# A nanobody interface on a PilM-like pilus assembly protein

## The site and the starting interface

The most distinctive feature of this site was a phenylalanine on the target's surface, which the binder's loops approached from several sides. The target was a type IV pilus assembly PilM-like protein from Pasteurellaceae, and the binder was a nanobody, a single antibody domain that binds mainly through three loops (CDR1 to CDR3). Every structure and every outcome below was computed by a prediction model, not measured, and real binding may differ.

Target sequence: MKKTNVVMPIGIWLRDNKVEAVWLEKPQWARNKPQINPAPEAHSATLPLMPQVNLPQRIMREMTVPIKPQRTNLLFISAILPNFVWERSIVVPQKLSDQECAQQCQHLLASELPVSLDKVWFDYHATPLKQGTLIEMSAVLIEHAKAHMEKFMPFKIHVLDSVSHALSRAFNHIKSDLPNDVLYLYADDDYCIAFQQKGYDFNILQNSGTDLTALFEQYCSRFDTKPENVCAYVRHDSEKHQQEFAQRGWIHCQTDLPMIALGLALWNVHA

Starting nanobody sequence: DVQLVESGGGLVQPGGSLRLSCAASESNLGYDVLAWYRQGPGEQRELVAVIENDGKTIYADSVKGRFTISRDNAKNMVYLLMSNLRPEDTAVYYCNRLFEPPWGQGTQVTVSS

Predicted complex (target, then binder):
């Protein structure tokens, strides 16, 4: 195998006619020390989405470390919100080959989705367990996924991830030592998301609006659970949020970086 | 779980029209992705139309150009206008959030041949 180029992930998220981009760079203090490989630092830019704007060129102009375009492949990663994604996890008692996992995934999709499989893009990830196999599956309508990517034209998106997976990586990047079973609460401009990895079960709930208290209560009722650890982020943060989270004992996640795009930039670091 | 109730089905001649309605009794549907499904006699349930919160629509190939999905968020309503109906459109029609099991009673549409 020949490895001649470096892959550089760029997380991108569309917000109001603008693209939020995040990427990881070598720290400035280490640029002249090639024998040292420190943890990379996240950088961001917000760029207009207009037909005459060359987004890859504009993103490269925002970088602080020179790259060699002929030796670096930029990998552009965006995401799909949970309310457009069918997601399911199963545990089977046998160890399965890759082919058997694919067949199991296709069988479940065909039995549970009210559309033919030629109308969806689907993927799975299989994890060997001590006794069995965990299969995590997702599906999205092809027409929706293509329409989402076309919003960035002529700029090409190489990877579509789920927003929940991106947010998980972003939360863990900003907050070290979060408990494994933490409930994540995320509030954006006009929607909010609750999600939790509880054992092998992945629970997720998306609502309209930004009321994290209501979201938390709906999550607990829907999944019949009382999470002991909660980590919360609000895009338009305030002292009122700090007081409310402190009163509830919730960990307050804060960053100036765009959260979804940050999680997308981390795609191959934590995957 | 019984948040969406379908109505407006009936018996219609080929080439005729019907409008189906789907009412939410509670909660704001504003950011939900909503869909109509149908299940004909002896057939698997199929997705007919999808409408996003911003009004974008997706249609099954079999109904493109004949059916129109719409929403009225102020009234918490979703509609399916069916035109130029054919006998193969005969089915029970269901409304729900995308990918969620409907699975109330639905509303029967019968197109006589």
């Amino acid at each position: 195998m020949k490895k001649t180029n470096v892959v550089m992930p760029i997380g991108i998220w569309l917000r109001d006619n603008k693209v939020e981009a995040v990427w990881l760079e070598k720290p400035q203090w280490a640029r002249n020390k090639p024998q040292i490989n420190p943890a990379p630092e996240a950088h961001s830019a917000t760029l207009p989405l207009m037909p005459q704007v060359n987004l890859p060129q504009r993103i490269m102009r925002e970088m602080t470390v020179p790259i060699k375009p002929q030796r670096t492949n930029l990998l552009f990663i965006s995401a799909i919100l949970p309310n457009f994604v069918w997601e399911r996890s199963i545990v089977v008692p046998q160890k399965l080959s890759d082919q058997e996992c694919a067949q199991q995934c296709q069988h479940l999709l065909a039995s549970e989705l009210p559309v033919s499989l030629d109308k969806v893009w689907f993927d799975y990830h299989a994890t060997p367990l001590k006794q069995g196999t965990l299969i995590e599956m997702s599906a999205v309508l092809i027409e929706h996924a293509k329409a989402h990517m076309e919003k960035f034209m002529p700029f090409k998106i190489h990877v579509l991830d789920s927003v929940s997976h991106a947010l998980s990586r972003a939360f863990n990047h900003i907050k070290s030592d979060l408990p494994n079973d933490v409930l994540y609460l995320y509030a954006d401009d006009d929607y909010c998301i609750a999600f939790q990895q509880k054992g092998y079960d992945f629970n997720i709930l998306q609502n309209s609006g930004t009321d994290l208290t209501a979201l938390f209560e709906q999550y607990c009722s829907r999944f019949d659970t009382k999470p002991e650890n909660v980590c919360a982020y609000v895009r338009h943060d305030s002292e009122k949020h700090q007081q409310e989270f402190a009163q509830r004992g919730w960990i307050h996640c804060q960053t100036d970086l765009p959260m979804i795009a940050l999680g997308l930039a981390l795609w191959n670091v934590h995957a | 779980d019984v948040q969406l109730v379908e109505s407006g089905g009936g018996l219609v001649q080929p080439g005729g029209s019907l409008r189906l309605s789907c009412a939410a009794s509670e909660s704001n549907l504003g950011y939900d992705v909503l869909a109509w499904y149908r299940q004909g006699p002896g057939e698997q349930r199929e997705l007919v139309a999808v409408i996003e919160n911003d009004g974008k629509t997706i249609y099954a190939d079999s109904v493109k150009g004949r059916f129109t999905i719409s929403r009225d968020n102020a009234k918490n309503m979703v509609y399916l206008l069916m035109s130029n109906l054919r006998p193969e459109d005969t089915a029970v029609y269901y409304c729900n959030r995308l990918f969620e099991p409907p699975w109330g009673q639905g509303t029967q549409v019968t197109v006589s041949s």

Residues are numbered sequentially along each chain. The phenylalanine was target Phe84, and it lay beside Asn83, Val85 and Trp86. In the starting model, binder Val33 (CDR1), Glu52 (CDR2) and Phe99 (CDR3) all packed against it. Phe99 also reached target Val85, Trp86, Leu113 and Leu141, while neighbouring Leu98 touched Leu141. At one edge, the backbone of binder Tyr31 hydrogen-bonded to target Asn83 and Ser208. At another, binder Ile58 lay against target Glu143 and His144, and binder Lys56 sat close to target Lys151, a residue of the same charge. Framework residues contributed as well: Asp61 formed a salt bridge with target Lys119, and Leu47 paired with target Pro114 through the backbone. This design was the first lead.

## CDR1 and CDR3 over Asn83, Phe84 and Leu141

The first variant, Y31Q + I58S, came out behind the current lead in the prediction. Gln31 kept the backbone hydrogen bond to target Asn83 but lost the one to Ser208, along with the packing on Asp190. Ser58 made only slight contact with target Glu143 and His144, where Ile58 had packed firmly. Both changes replaced a larger, more hydrophobic side chain with a polar one, which probably cost contact area, though the two effects could not be separated.

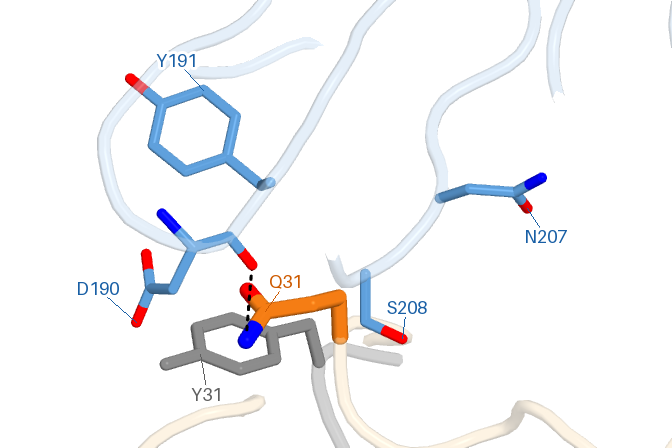
Y31Q near target Asp190, Tyr191, Asn207 and Ser208, with the old side chain in gray, the new one in orange and the target's residues in blue. Each close-up shows one of several predicted models, with close polar atoms joined by dashes; the discussion ignores those that don't recur across predictions.

The L98F variant was predicted to be far worse than the lead. Leu98 had packed on target Leu141, but with Phe98 the model no longer settled on a trustworthy placement, so no new contacts could be compared. The larger aromatic ring may simply have been too big for the space leucine had filled.

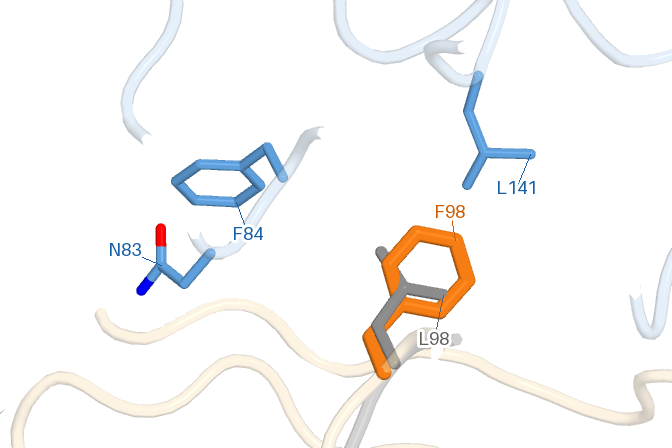
L98F, with target Asn83, Phe84 and Leu141.

In the next variant, V33I, one extra carbon was added in CDR1, and the substitution was expected to hurt. Ile33 packed on the same two target residues as Val33, Asn83 and Phe84. The listed contacts therefore did not explain the drop.

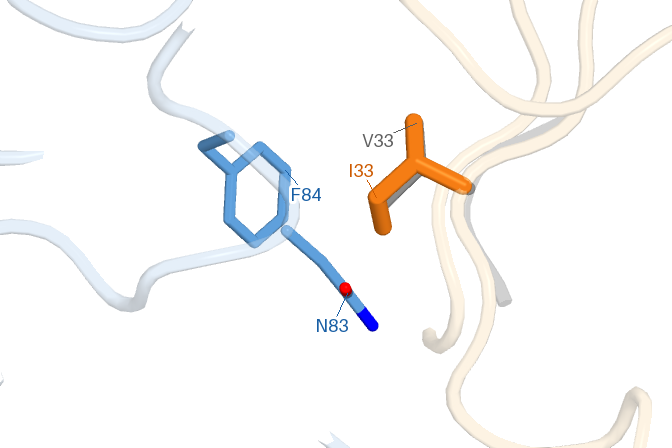
V33I, with target Asn83 and Phe84.

The G30D + L98D variant fell far behind in the prediction. Gly30 had only grazed target Ser208, whereas Leu98 had packed on Leu141. Again the model gave no reliable placement. A charged aspartate in place of leucine would be poorly suited to a hydrophobic neighbour such as Leu141, but the pair was not tested apart.

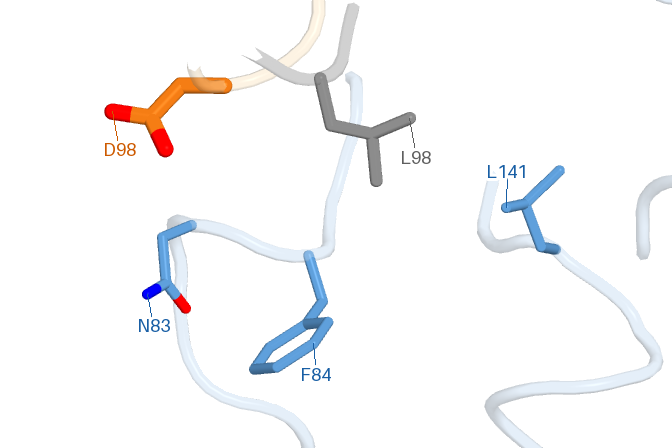
L98D laid onto the earlier design's pose, with target Asn83, Phe84 and Leu141.

V33P returned to position 33 and came out far ahead in the prediction, so it became the current lead. Pro33 still packed on target Asn83 and Phe84. The differences appeared around it: binder Asp32 gained a hydrogen bond to Asn83, the side chain of Gln44 gained one to the backbone of target Ser111, and Leu47 now packed on Pro114, while Phe99 lost Leu113. Proline is more rigid than valine or isoleucine, and this may have favoured a loop shape that suited the site.

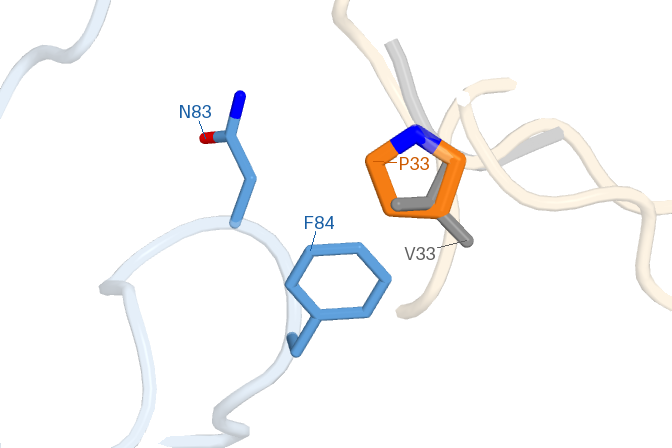
V33P, with target Asn83 and Phe84.

## From Ser208 to the Phe84–Trp86 strand

The N28D variant, built on the Pro33 lead, came out behind it in the prediction. The backbone of Asn28 had hydrogen-bonded to target Ser208, and Asp28 only skimmed that residue. Tyr31 gained a backbone hydrogen bond to Asn83 and Phe99 regained Leu113, but Gln44 lost its bond to Ser111 and Leu47 its packing on Pro114. The lost bond at Ser208 probably contributed, though the more distant changes may have mattered too.

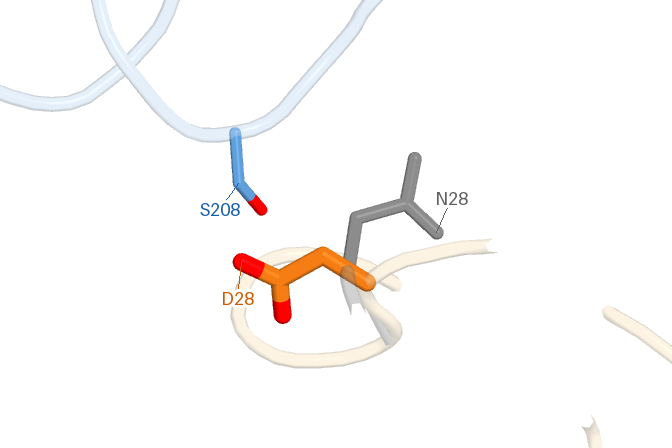
N28D, with target Ser208.

Three substitutions came together in Y31V + E52Y + F99W, and the prediction placed this variant far behind the lead. Val31 made little contact where Tyr31 had packed on target Asp190 and Ser208. Tyr52 kept its packing on Phe84 but lost the hydrogen bond that Glu52 had made to His144. Trp99, by contrast, reached more of the hydrophobic surface, adding Leu113, Val120 and Val140 while giving up Phe84. The framework contacts of Gln44 and Leu47 with Ser111 and Pro114 also disappeared. The combination alone could not show which substitution was responsible.

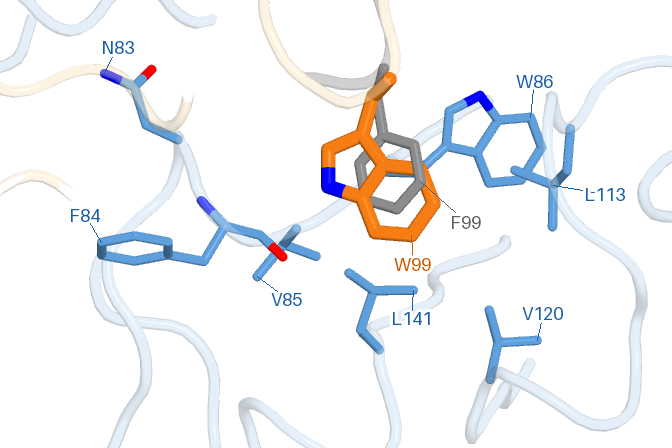
F99W, with target Asn83, Phe84, Val85, Trp86, Leu113, Val120 and Leu141.

The D32N + I58V + F99H variant was also expected to hurt badly. In the lead, Asp32 had hydrogen-bonded to target Asn83, Ile58 had packed on Glu143 and His144, and Phe99 had covered Phe84, Val85, Trp86 and Leu141. None of the three replacements was placed with any certainty. Histidine is more polar than phenylalanine and may have suited this hydrophobic patch less well, but the loss could not be assigned to it.

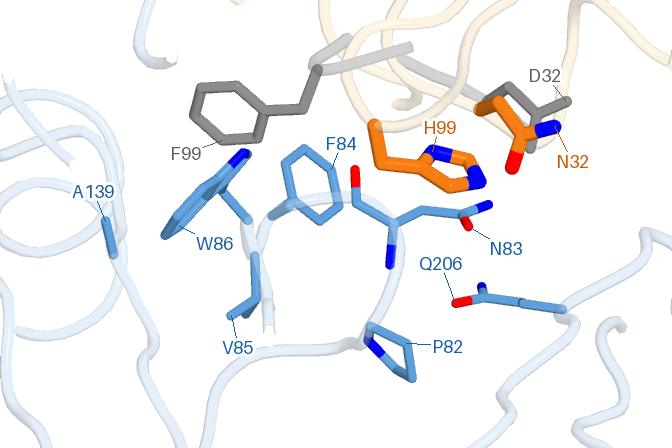
F99H and D32N laid onto the earlier design's pose, with target Asn83, Phe84, Val85, Trp86, Ala139 and Gln206 among the residues drawn.

Y31G + F99W came out behind the lead in the prediction. Trp99 gained a side-chain hydrogen bond to the backbone of target Asn83 and broad packing from Phe84 to Leu141. Gly31, however, barely met the target, and the whole pose shifted. Asp32 exchanged its hydrogen bond to Asn83 for a salt bridge with Arg222, and Pro33 lost Phe84. Glycine has no side chain with which to hold the edge near Ser208, which may have offset what tryptophan added.

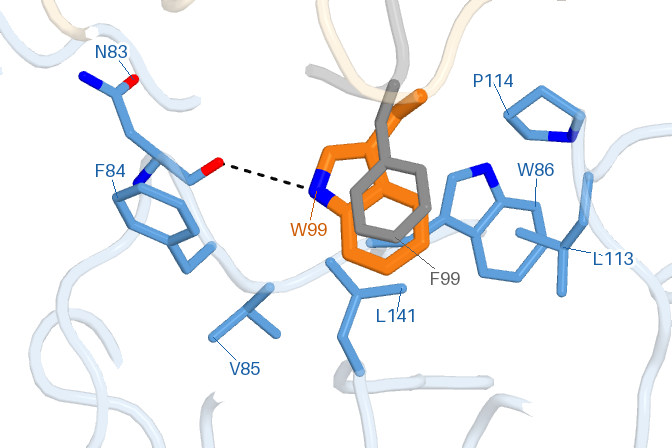
F99W, with target Asn83, Phe84, Val85, Trp86, Leu113, Pro114 and Leu141.

## CDR2 along the His144–Lys151 helix

E52Y was then examined alone, and the prediction put it far behind the Pro33 lead. Tyr52 still packed on target Phe84, but the hydrogen bond to His144 was gone, as were the framework contacts of Gln44 with Ser111 and of Leu47 with Pro114. In this background, then, E52Y was enough to cause a large predicted loss by itself. Losing a polar partner for His144 is one plausible reason.

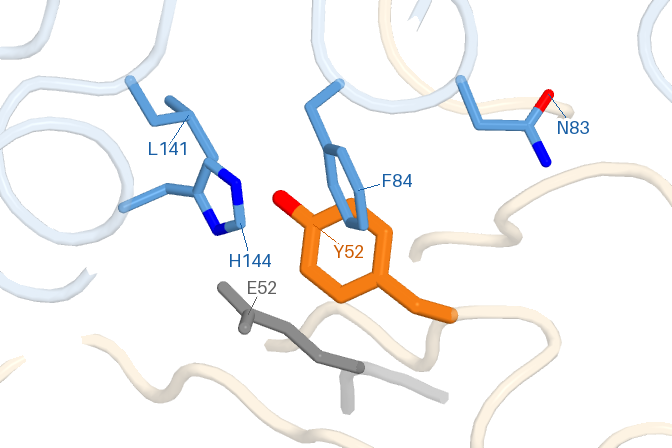
E52Y, with target Asn83, Phe84, Leu141 and His144.

The K56F + F99W variant came out ahead in the prediction and replaced the lead. Lys56 had faced the like charge of target Lys151; Phe56 instead packed on Ala147, and binder Asp54 now formed a salt bridge with Lys151. Trp99 packed on Val85, Trp86, Leu113, Pro114 and Leu141, and its side chain hydrogen-bonded to the backbone of Phe84. Removing the charge repulsion and enlarging the aromatic surface could both have helped, but neither substitution was isolated.

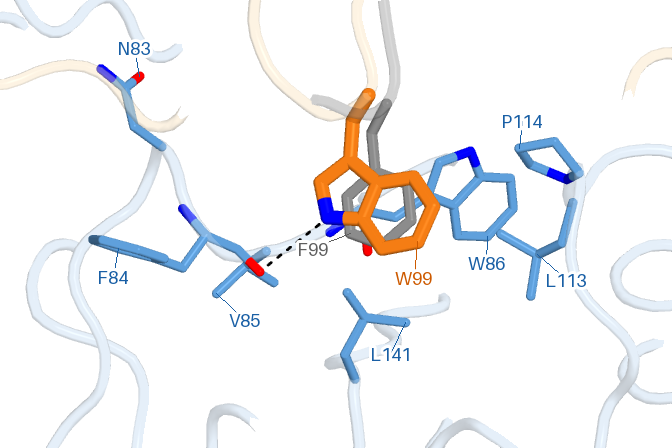
F99W, with target Asn83, Phe84, Val85, Trp86, Leu113, Pro114 and Leu141.

On this new lead, E52Y was repeated and left the prediction essentially unchanged, so Glu52 was kept. The hydrogen bond to His144 was lost once more, but Tyr52 packed on both Phe84 and His144, and Phe56 gained contacts with Glu143 and His144. That added packing may have compensated for the missing bond.

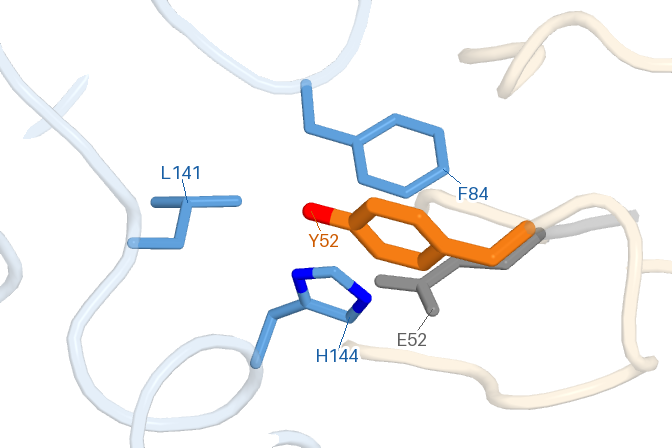
E52Y, with target Phe84, Leu141 and His144.

## The CDR1 tip and position 99

G30R made no real difference in the prediction, and the lead stood. Arg30, like Gly30, only brushed target Ser208, so its added length and charge appeared to find no partner.

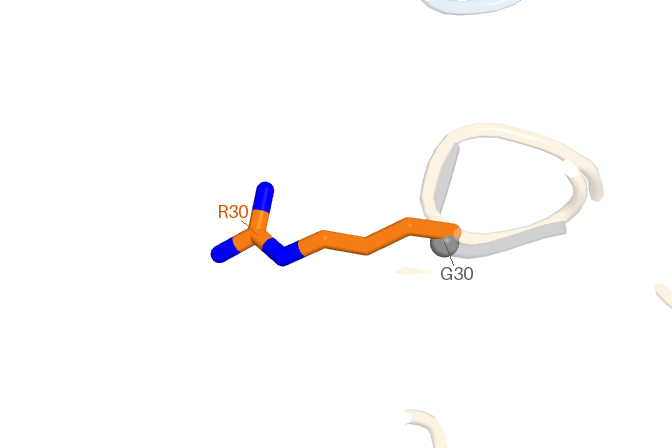
G30R, where no target residue is close enough to be drawn.

The G30Y + Y31I + N53P variant came out ahead in the prediction and became the current lead. Tyr30 now packed on target Ser208. Ile31 gave up Tyr31's contacts with Leu81, Asp190 and Tyr191, but packed on Asn207 and Ser208 and made a backbone hydrogen bond to Asn83 in place of the one to Ser208. Pro53 packed on Phe84, which Asn53 had hardly touched. More hydrophobic contact at positions 30 and 53 may account for the gain, though the three effects remained entangled.

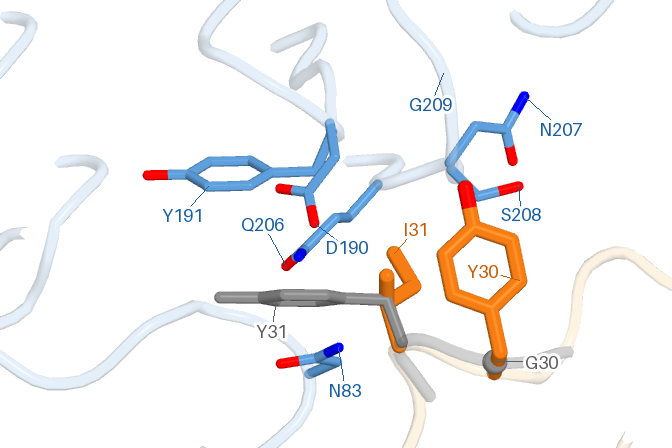
Y31I and G30Y, with target Asn83, Asp190, Tyr191, Gln206, Asn207, Ser208 and Gly209.

W99Y, a single substitution on that lead, was expected to hurt. Tyr99 kept only Val85 and Trp86; the hydrogen bond to the backbone of Phe84 and the packing on Leu113, Pro114 and Leu141 were lost, and Leu98 also lost Leu141. The smaller ring probably covered too little of the hydrophobic surface.

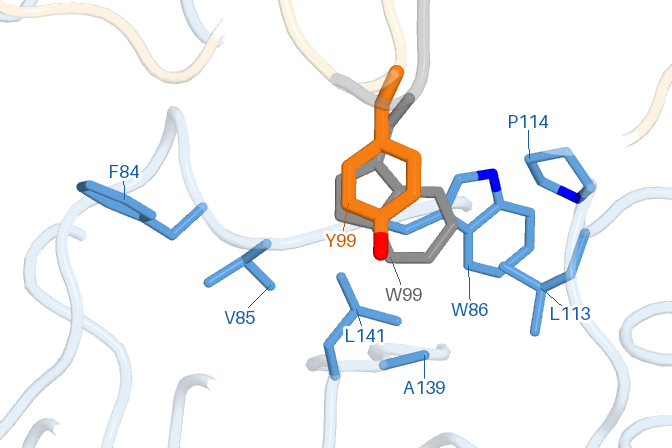
W99Y, with target Phe84, Val85, Trp86, Leu113, Pro114, Ala139 and Leu141.

## The completed interface

The best design overall was therefore the G30Y + Y31I + N53P variant, which also carried V33P, K56F and F99W from earlier leads. It was predicted to be far better than the starting design, and the model was confident of its interface.

Final nanobody sequence: DVQLVESGGGLVQPGGSLRLSCAASESNLYIDPLAWYRQGPGEQRELVAVIEPDGFTIYADSVKGRFTISRDNAKNMVYLLMSNLRPEDTAVYYCNRLWEPPWGQGTQVTVSS

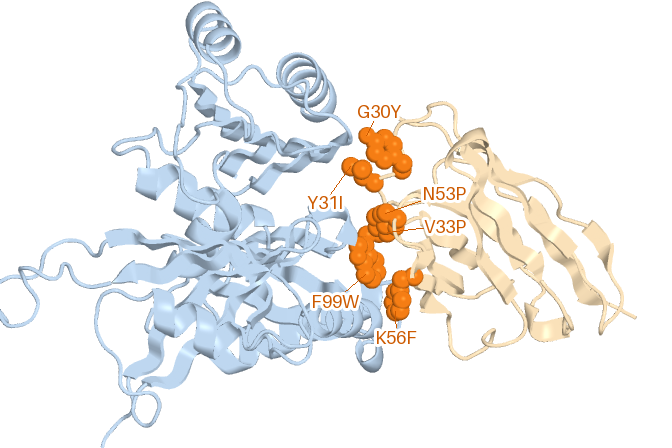
The whole final complex, with the target in pale blue, the binder in pale orange and the side chains that differ from the start as orange spheres.

## What this site favors in a binder

The predictions favored a large aromatic residue at position 99, over the hydrophobic surface formed by target Val85, Trp86, Leu113, Pro114 and Leu141. Tryptophan was better there than tyrosine in a direct comparison; its advantage over phenylalanine was seen only alongside K56F. Next to it, leucine at position 98 suited Leu141. Phenylalanine there was predicted to be very costly, and aspartate appeared only in a poor combination.

Position 33 favored proline, clearly ahead of valine, with isoleucine behind valine. At position 28, asparagine was preferred to aspartate. A hydrophobic residue at 31 and an aromatic one at 30 appeared in the best design, but always in company, and valine at 31 belonged to a poor variant; these remain tentative preferences.

Along the helix, the predictions leaned towards an uncharged aromatic residue at 56, away from Lys151, with Asp54 free to pair with that lysine. Glutamate at 52 was the safer choice, since tyrosine ranged from very harmful to neutral depending on its surroundings. Isoleucine at 58 was retained throughout, and its replacements were seen only in losing combinations. The salt bridges from binder Asp61 to target Lys119, Lys64 to Glu143 and Glu100 to Arg222 were never tested by substitution, but they are reasonable features to preserve. Above all, the predictions advised against shrinking the aromatic residue at 99 or enlarging the leucine beside it.